Student: The target is a bacterial carrier domain-containing protein, possibly just one domain of it: MKRLCSLVAETLGIDANAVGPKTGPGNPPKWDSLAHIQLVAVIEETYGVQMSTEEIVNLQCVSDIATLLQEKGASID

The starting binder is a nanobody, numbered sequentially along its chain rather than by an antibody scheme: QVQLVESGGGLVQAGGSLRLSCAASGFTSRPLLMGWYRQAPGKEREFVAAILSRSGNTYYADSVKGRFTISRDNAKNTVYLQMNSLKPEDTAVYYCAVLARDIYDPTKLFDYWGQGTQVTVSS

The two are predicted to dock like this:
């Protein structure tokens, strides 16, 4: 979880302490639609997974990303 | 060194078409995302279109959806923006951008930008 939150914070350009499991698109406001796409690209490369368009639009928070990664067999640690 | 070389800009009448190209080189790892941004005089740079390297998914700003198509040629390491049904509002400098690992510090992500190519759409 901490690694995933740090990755999100780095991609958004915000403090890692501002990112938690319930952080998601629109909150913080910097997590806009472009940032969401950039984050997906970073996650796909970092964890070696591929997300469908449907999976991407259904992500509402960092916990959803963690769950999806685990479902795809990735280690989030 | 990382290089992004844009081409294909120019002057076109409203309703016309242009195709932009961006040739990318010098990356030590596969680009994560390739895309196009634009900046009109006196405005902030805005997102136009992106393609994800791993999934191939494409994304468009609402203002260009249905008119612009992003594509890539992995063999040539080139990304394209096909712009159809152009409007005067599309007039801007168009920038190719790539999100990738820093070539000097692979643990760090970096946005690389081209020099920009002018697109002018006359009414």

How does it sit on the target?

Tutor: All the structures and outcomes here are computed predictions, unverified by measurement. The nanobody covers a mostly helical patch. Its Leu32 and Leu33 in CDR1, Leu52 and Tyr59 in CDR2, and Leu99 and Leu109 in CDR3 lie along the target helix from Ile37 to Glu45, while framework Tyr37 and Phe47 meet target Leu34. Around these, binder Arg30 forms a salt bridge with target Glu45, and binder Arg54 and Asn57 hydrogen-bond to the backbone of the following target loop.

Student: Would Leu32Lys be a step backward for this binder?

Tutor: Yes, predicted binding worsens. Binder Leu32 rests against target Val42 and Glu45, whereas the lysine mutant has no reliable placement. Lysine might seem a good partner for glutamate, but putting a charge beside a valine may be costly. The starting design remains the current lead.

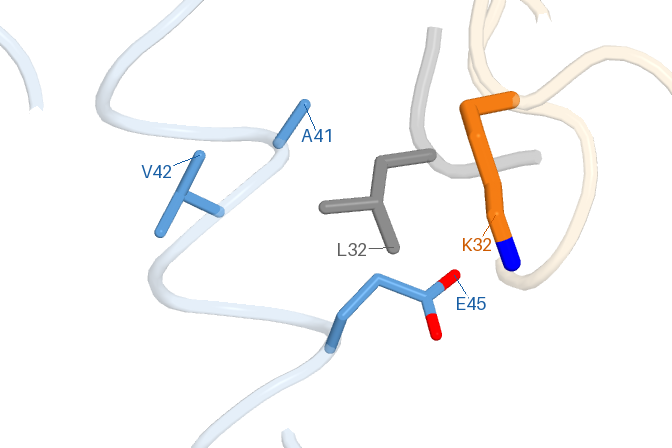
Leu32Lys near target Ala41, Val42 and Glu45, with the old side chain gray, the new one orange and target residues blue. These views use one predicted model apiece and draw its polar contacts as dashes; the discussion ignores those that don't recur across predictions.

Student: What is the net effect of Arg101Gln+Thr107Val?

Tutor: A predicted gain in binding, making this the current lead. In CDR3, Gln101 keeps the hydrogen bond that arginine makes to target Thr46. Binder Thr107 only grazes target Glu10, but Val107 settles against both Leu7 and Glu10, and binder Leu109 picks up target Thr11. Swapping a hydroxyl for a methyl plausibly suits the target leucine, though neither mutation can be credited alone.

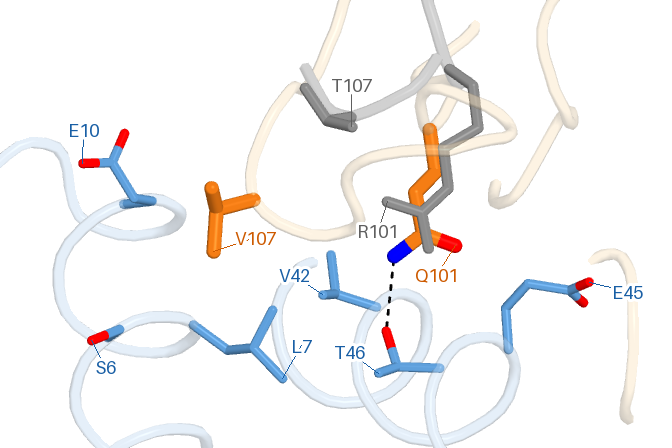
Arg101Gln+Thr107Val with target Leu7, Glu10 and Thr46.

Student: What's the binding outcome of Leu32Val+Ser53Arg?

Tutor: A large predicted improvement, and both mutations carry forward. The shorter Val32 gives up target Val42 but still touches Ala41 and Glu45. In CDR2, Ser53 has no lasting contact, while Arg53 forms a salt bridge with target Glu45. Binder Arg30 and Arg54 lose their bridges to that glutamate, so position 53 may simply be a better place from which to pair with it.

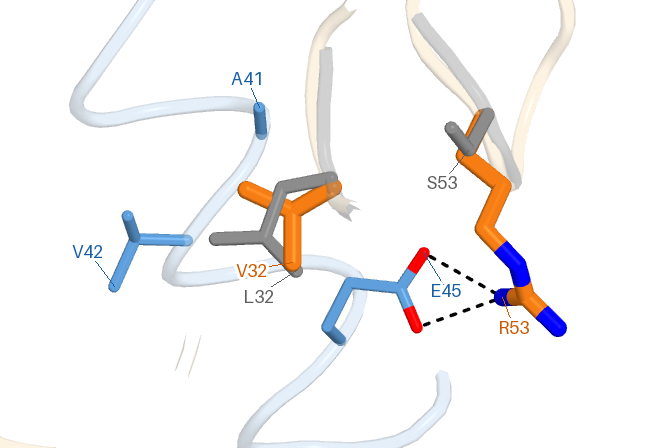
Leu32Val+Ser53Arg with target Ala41, Val42 and Glu45.

Student: Is Arg53Asn+Arg54Ser a stronger or weaker binder than the current lead?

Tutor: Weaker, by prediction. Binder Asn53 loses the salt bridge to target Glu45. Binder Ser54 hydrogen-bonds to target Glu44 and, through backbone, to Gln50, but lacks arginine's packing and its bonds to the backbone of Gly48 and Val49. Short, neutral side chains probably serve this acidic helix end less well, although the two effects cannot be separated.

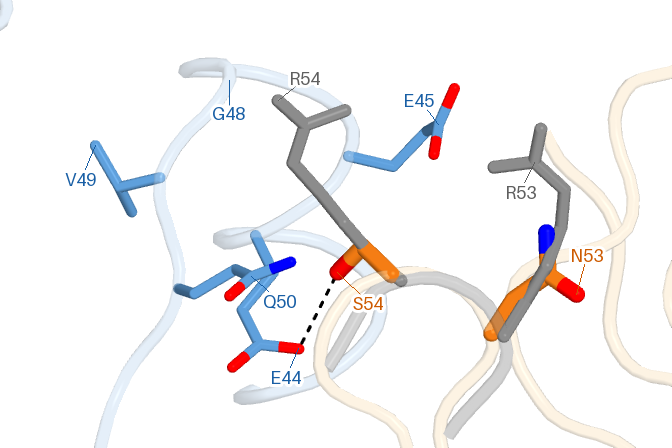
Arg53Asn+Arg54Ser with target Glu44, Glu45, Gly48, Val49 and Gln50.

Student: What is the expected outcome of Val32Leu?

Tutor: Probably much diminished binding, so valine stays. Leucine regains target Val42, and binder Arg30 and Arg54 bridge to target Glu45 again, but neighbouring binder Leu33 loses target Ile37 and Ala41. This reversal isolates position 32: with Arg53 present, valine matters. The larger leucine may keep CDR1 from seating against the helix.

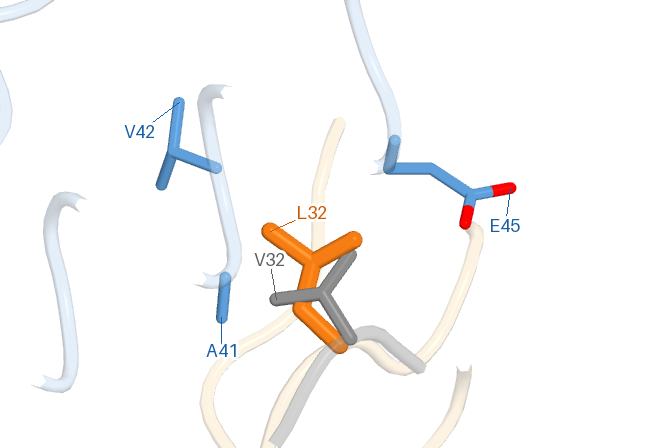
Val32Leu with target Ala41, Val42 and Glu45.

Student: Would Ser55Arg set the binder back?

Tutor: Yes, modelled binding worsens sharply. Binder Ser55 makes side-chain and backbone hydrogen bonds with target Glu44 and touches Gln50. Arginine instead forms a salt bridge with Glu44 and hydrogen-bonds to Gln50 and the Met51 backbone. That sounds attractive, but binder Arg54 loses its hold on target Glu44 and Gly48. The long side chain seems to disrupt a closely fitted turn.

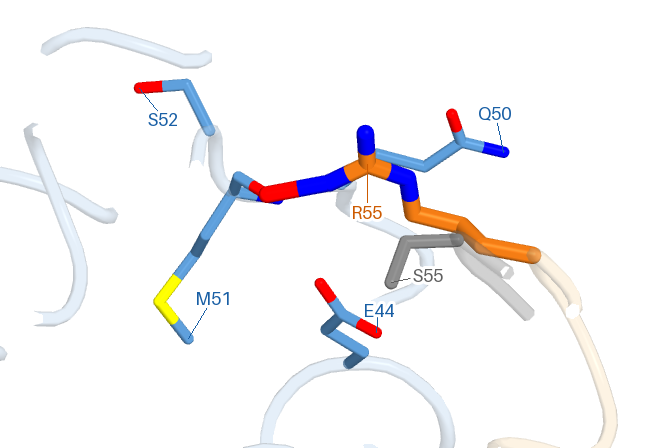
Ser55Arg with target Glu44, Gln50 and Met51.

Student: What is the net effect when the current lead takes Ser55Arg+Tyr59Trp?

Tutor: A large predicted loss. In the current lead, Ser55 bonds to target Glu44 and Tyr59 leans on target Ile37. The mutant finds no dependable binding arrangement, so its contacts cannot explain the result. Ser55Arg is damaging alone, which leaves tryptophan's own effect unknown.

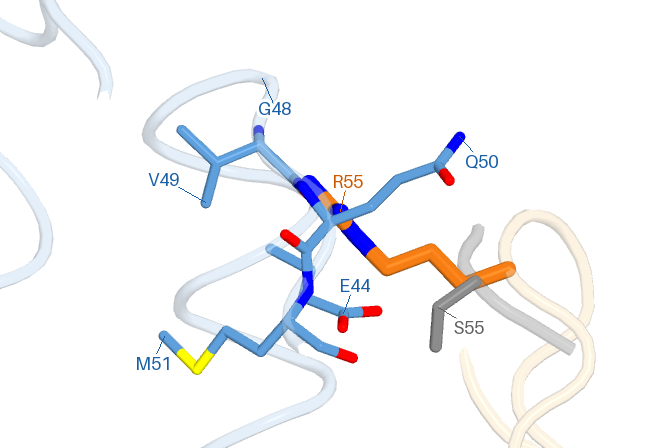
Ser55Arg from the double mutant, laid onto the earlier design's pose, with target Glu44, Gln50 and Met51.

Student: What does Leu52Ile do to binding?

Tutor: It brings a predicted improvement and joins the current lead. Binder Leu52 contacts target Val40 and Ala41, and isoleucine keeps both while adding Ile37. The side chains are equal in size, so branching closer to the backbone apparently fits this hydrophobic helix face better.

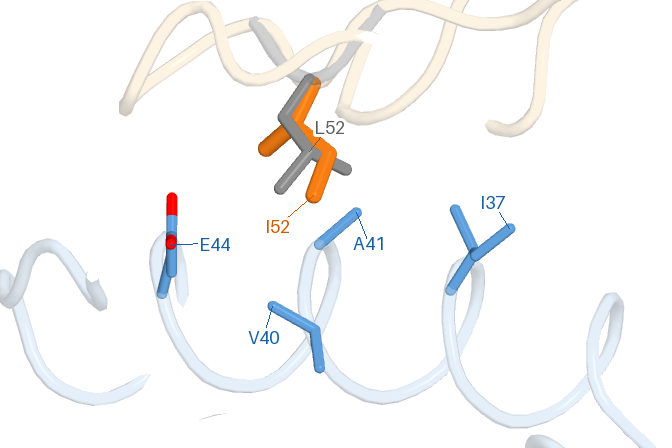
Leu52Ile with target Ile37, Val40 and Ala41.

Student: Is the Asn57His mutant stronger or weaker?

Tutor: Neither, it is predicted to be about on par, and the current lead stands. Like asparagine, binder His57 hydrogen-bonds to the backbone of target Met51. It also touches target Ser52, Thr53 and Ile56 and hydrogen-bonds to Thr53. The contacts don't explain why these additions bring no clear benefit.

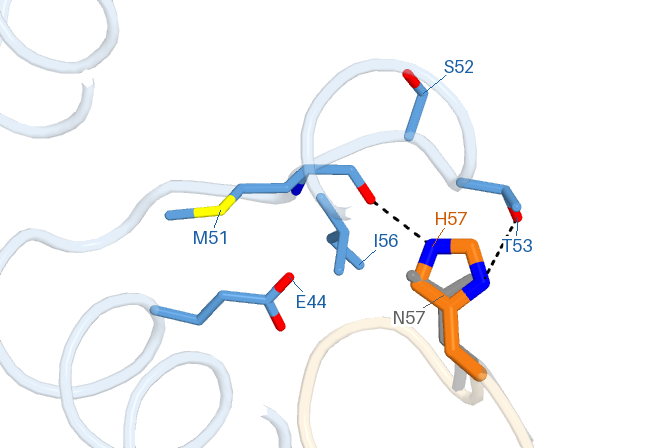
Asn57His with target Met51, Ser52, Thr53 and Ile56.

Student: What should we expect from Leu33Phe+Leu99Tyr?

Tutor: Probably diminished binding. Binder Phe33 keeps target Ile37, Gln38 and Ala41 and adds Leu34, while binder Tyr99 extends from target Gln38 to Thr11 and Val42. However, binder Ile52 loses target Val40, and binder Val107 loses target Glu10. Together, the bulkier rings may prop the surfaces apart elsewhere.

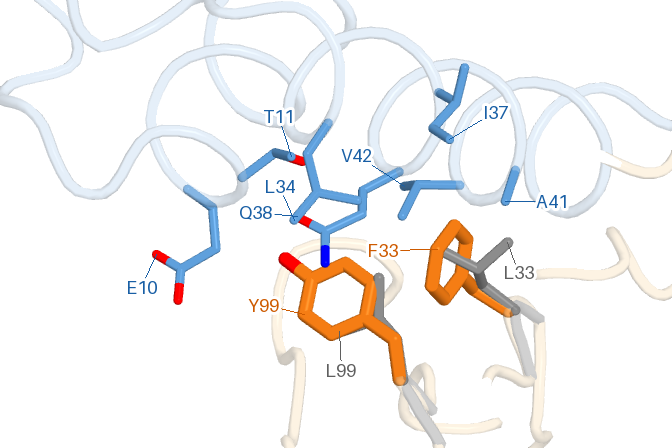
Leu33Phe+Leu99Tyr with target Thr11, Leu34, Ile37, Gln38, Ala41 and Val42.

Student: Would Ser55Arg+Asn57Gly be a step backward?

Tutor: Yes, a long one for predicted binding. Binder Arg55 again trades serine's hydrogen bonds to target Glu44 for a salt bridge, and Gly57 loses asparagine's bond to target Met51. Binder Val32, Ile52 and Val107 also shed some packing. Any flexibility glycine adds fails to rescue the arginine.

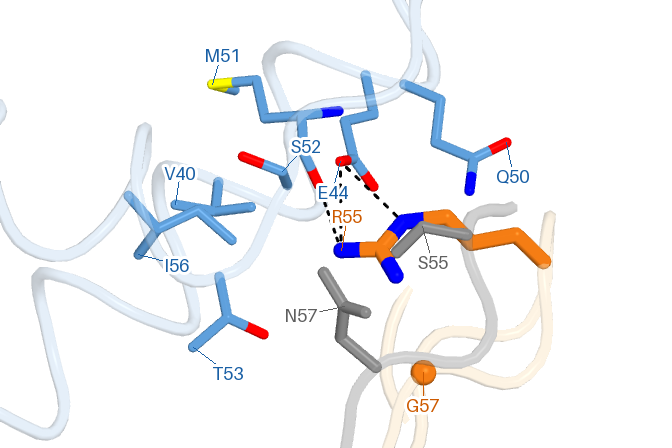
Ser55Arg+Asn57Gly with target Glu44, Gln50, Met51 and Ile56.

Student: What is the net effect of Asn57Val?

Tutor: A net gain in computed binding, giving a new current lead. Binder Val57 gives up the hydrogen bond to target Met51 and nestles against Ile56, while binder Tyr59 gains target Ser33 and Leu34. Histidine also reaches Ile56, so that contact alone is unlikely to be the reason. A compact nonpolar group may let this part of CDR2 sit better.

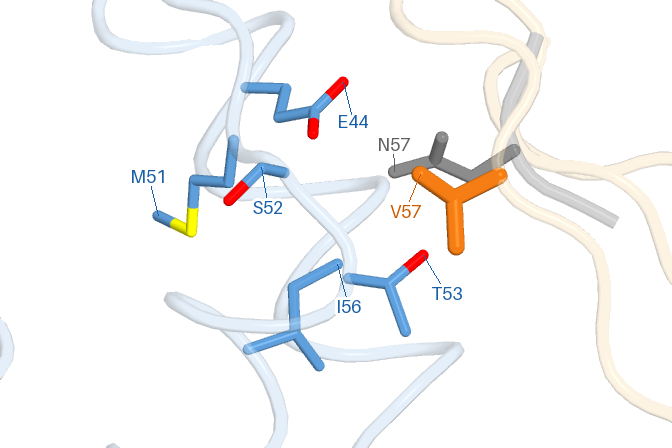
Asn57Val with target Met51, Thr53 and Ile56.

Student: What's the binding outcome of Tyr59Gly?

Tutor: A steep predicted reduction. Binder Tyr59 now covers target Ser33, Leu34 and Ile37, and with glycine the nanobody cannot be placed with confidence. Removing the ring probably strips away important packing and may also loosen the backbone.

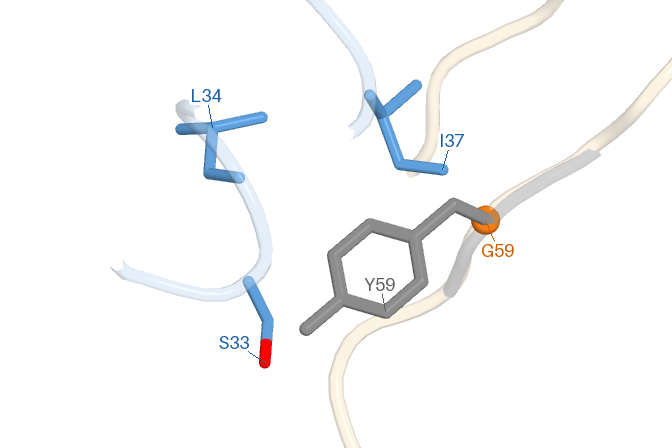
Tyr59Gly laid onto the earlier design's pose, with target Ser33, Leu34 and Ile37.

Student: Does Pro31Asn+Gln101Pro bind more strongly or more weakly than the current lead?

Tutor: Far more weakly, the prediction says. Binder Pro31 only brushes target Glu45, and binder Gln101 hydrogen-bonds to target Thr46. No trustworthy complex emerges for the mutant. Proline lacks glutamine's polar side chain, and removing one proline while adding another could reshape both loops, but either mutation could be responsible.

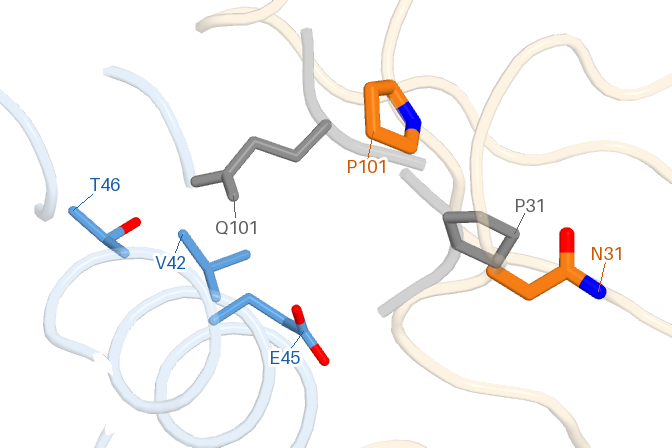
Pro31Asn+Gln101Pro with target Val42, Glu45 and Thr46.

Student: What is the expected outcome of Ile52Tyr?

Tutor: Probably greatly diminished binding. Binder Tyr52 retains isoleucine's contacts with target Ile37, Val40 and Ala41, reaches Ile56, and hydrogen-bonds to the Ile37 backbone. Yet the backbone hydrogen bond between binder Ser55 and target Glu44 disappears, and binder Tyr59 loses target Ser33 and Leu34. The ring appears too large to fit without displacing its neighbours.

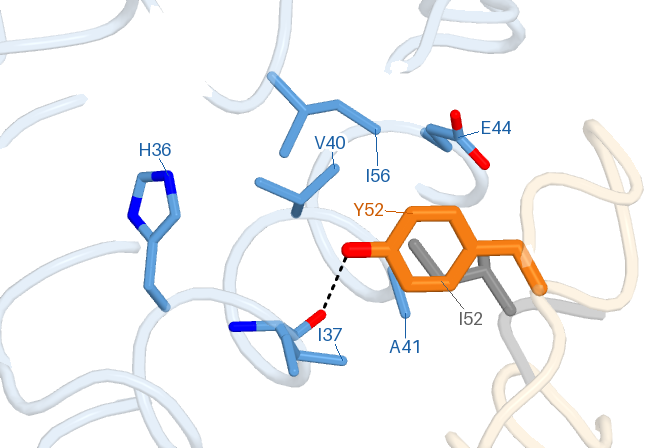
Ile52Tyr with target Ile37, Val40, Ala41 and Ile56.

Student: Would Ser55Thr be a step backward?

Tutor: Yes, predicted binding falls a long way. Binder Thr55 still touches target Gln50 but loses serine's hydrogen bonds to Glu44. Binder Ile52 also comes away from target Ile37 and Val40. Threonine adds only a methyl group, so, taken with arginine, this suggests very little spare room at position 55.

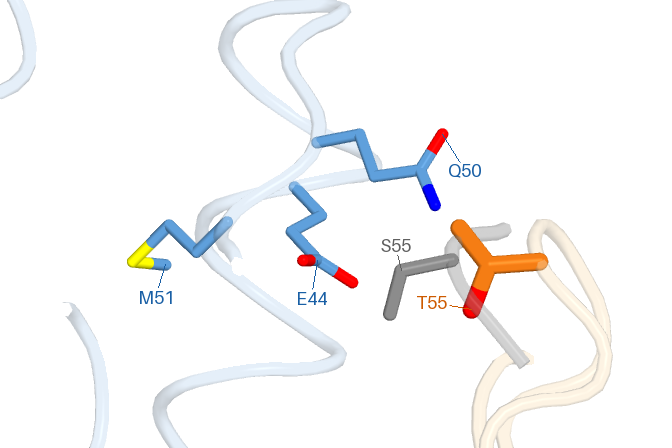
Ser55Thr with target Glu44, Gln50 and Met51.

Student: Which design comes out best overall?

Tutor: The one carrying Leu32Val+Leu52Ile+Ser53Arg+Asn57Val+Arg101Gln+Thr107Val. It is predicted to bind far better than the start, with a confidently modelled interface. Its sequence is: QVQLVESGGGLVQAGGSLRLSCAASGFTSRPVLMGWYRQAPGKEREFVAAIIRRSGVTYYADSVKGRFTISRDNAKNTVYLQMNSLKPEDTAVYYCAVLAQDIYDPVKLFDYWGQGTQVTVSS

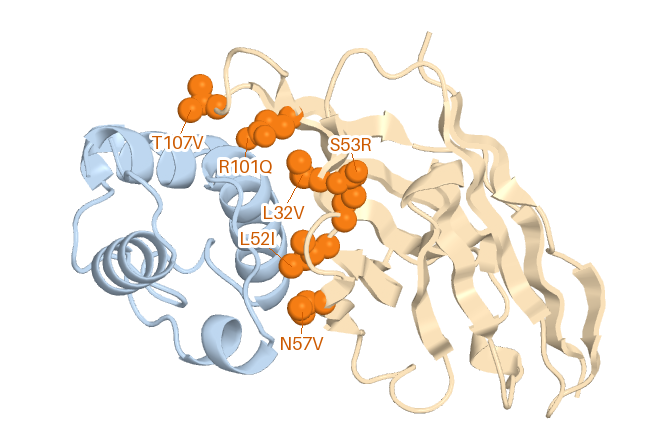
The whole final complex, with the target pale blue, the binder pale orange and side chains that differ from the start as orange spheres.

Student: So what does this target want from a binder?

Tutor: The predictions favor compact hydrophobic side chains on the binder: Val32 and Ile52 against the target helix around Ala41, and Val57 against target Ile56. A ring belongs at binder Tyr59, covering target Ser33, Leu34 and Ile37.

At the helix's acidic end, they favor binder Arg53 paired with target Glu45, Arg54 holding the target loop's backbone, and a small Ser55 hydrogen-bonded to target Glu44. In CDR3, Gln101 at target Thr46 and Val107 at target Leu7 and Glu10 are favored as a pair.

They argue against leucine or lysine at binder position 32, tyrosine at 52, arginine or threonine at 55, glycine at 59, and aromatic rings at 33 and 99 together. Extra contacts at one position often come at the expense of others, so the predictions favor side chains that fit while leaving their neighbours seated.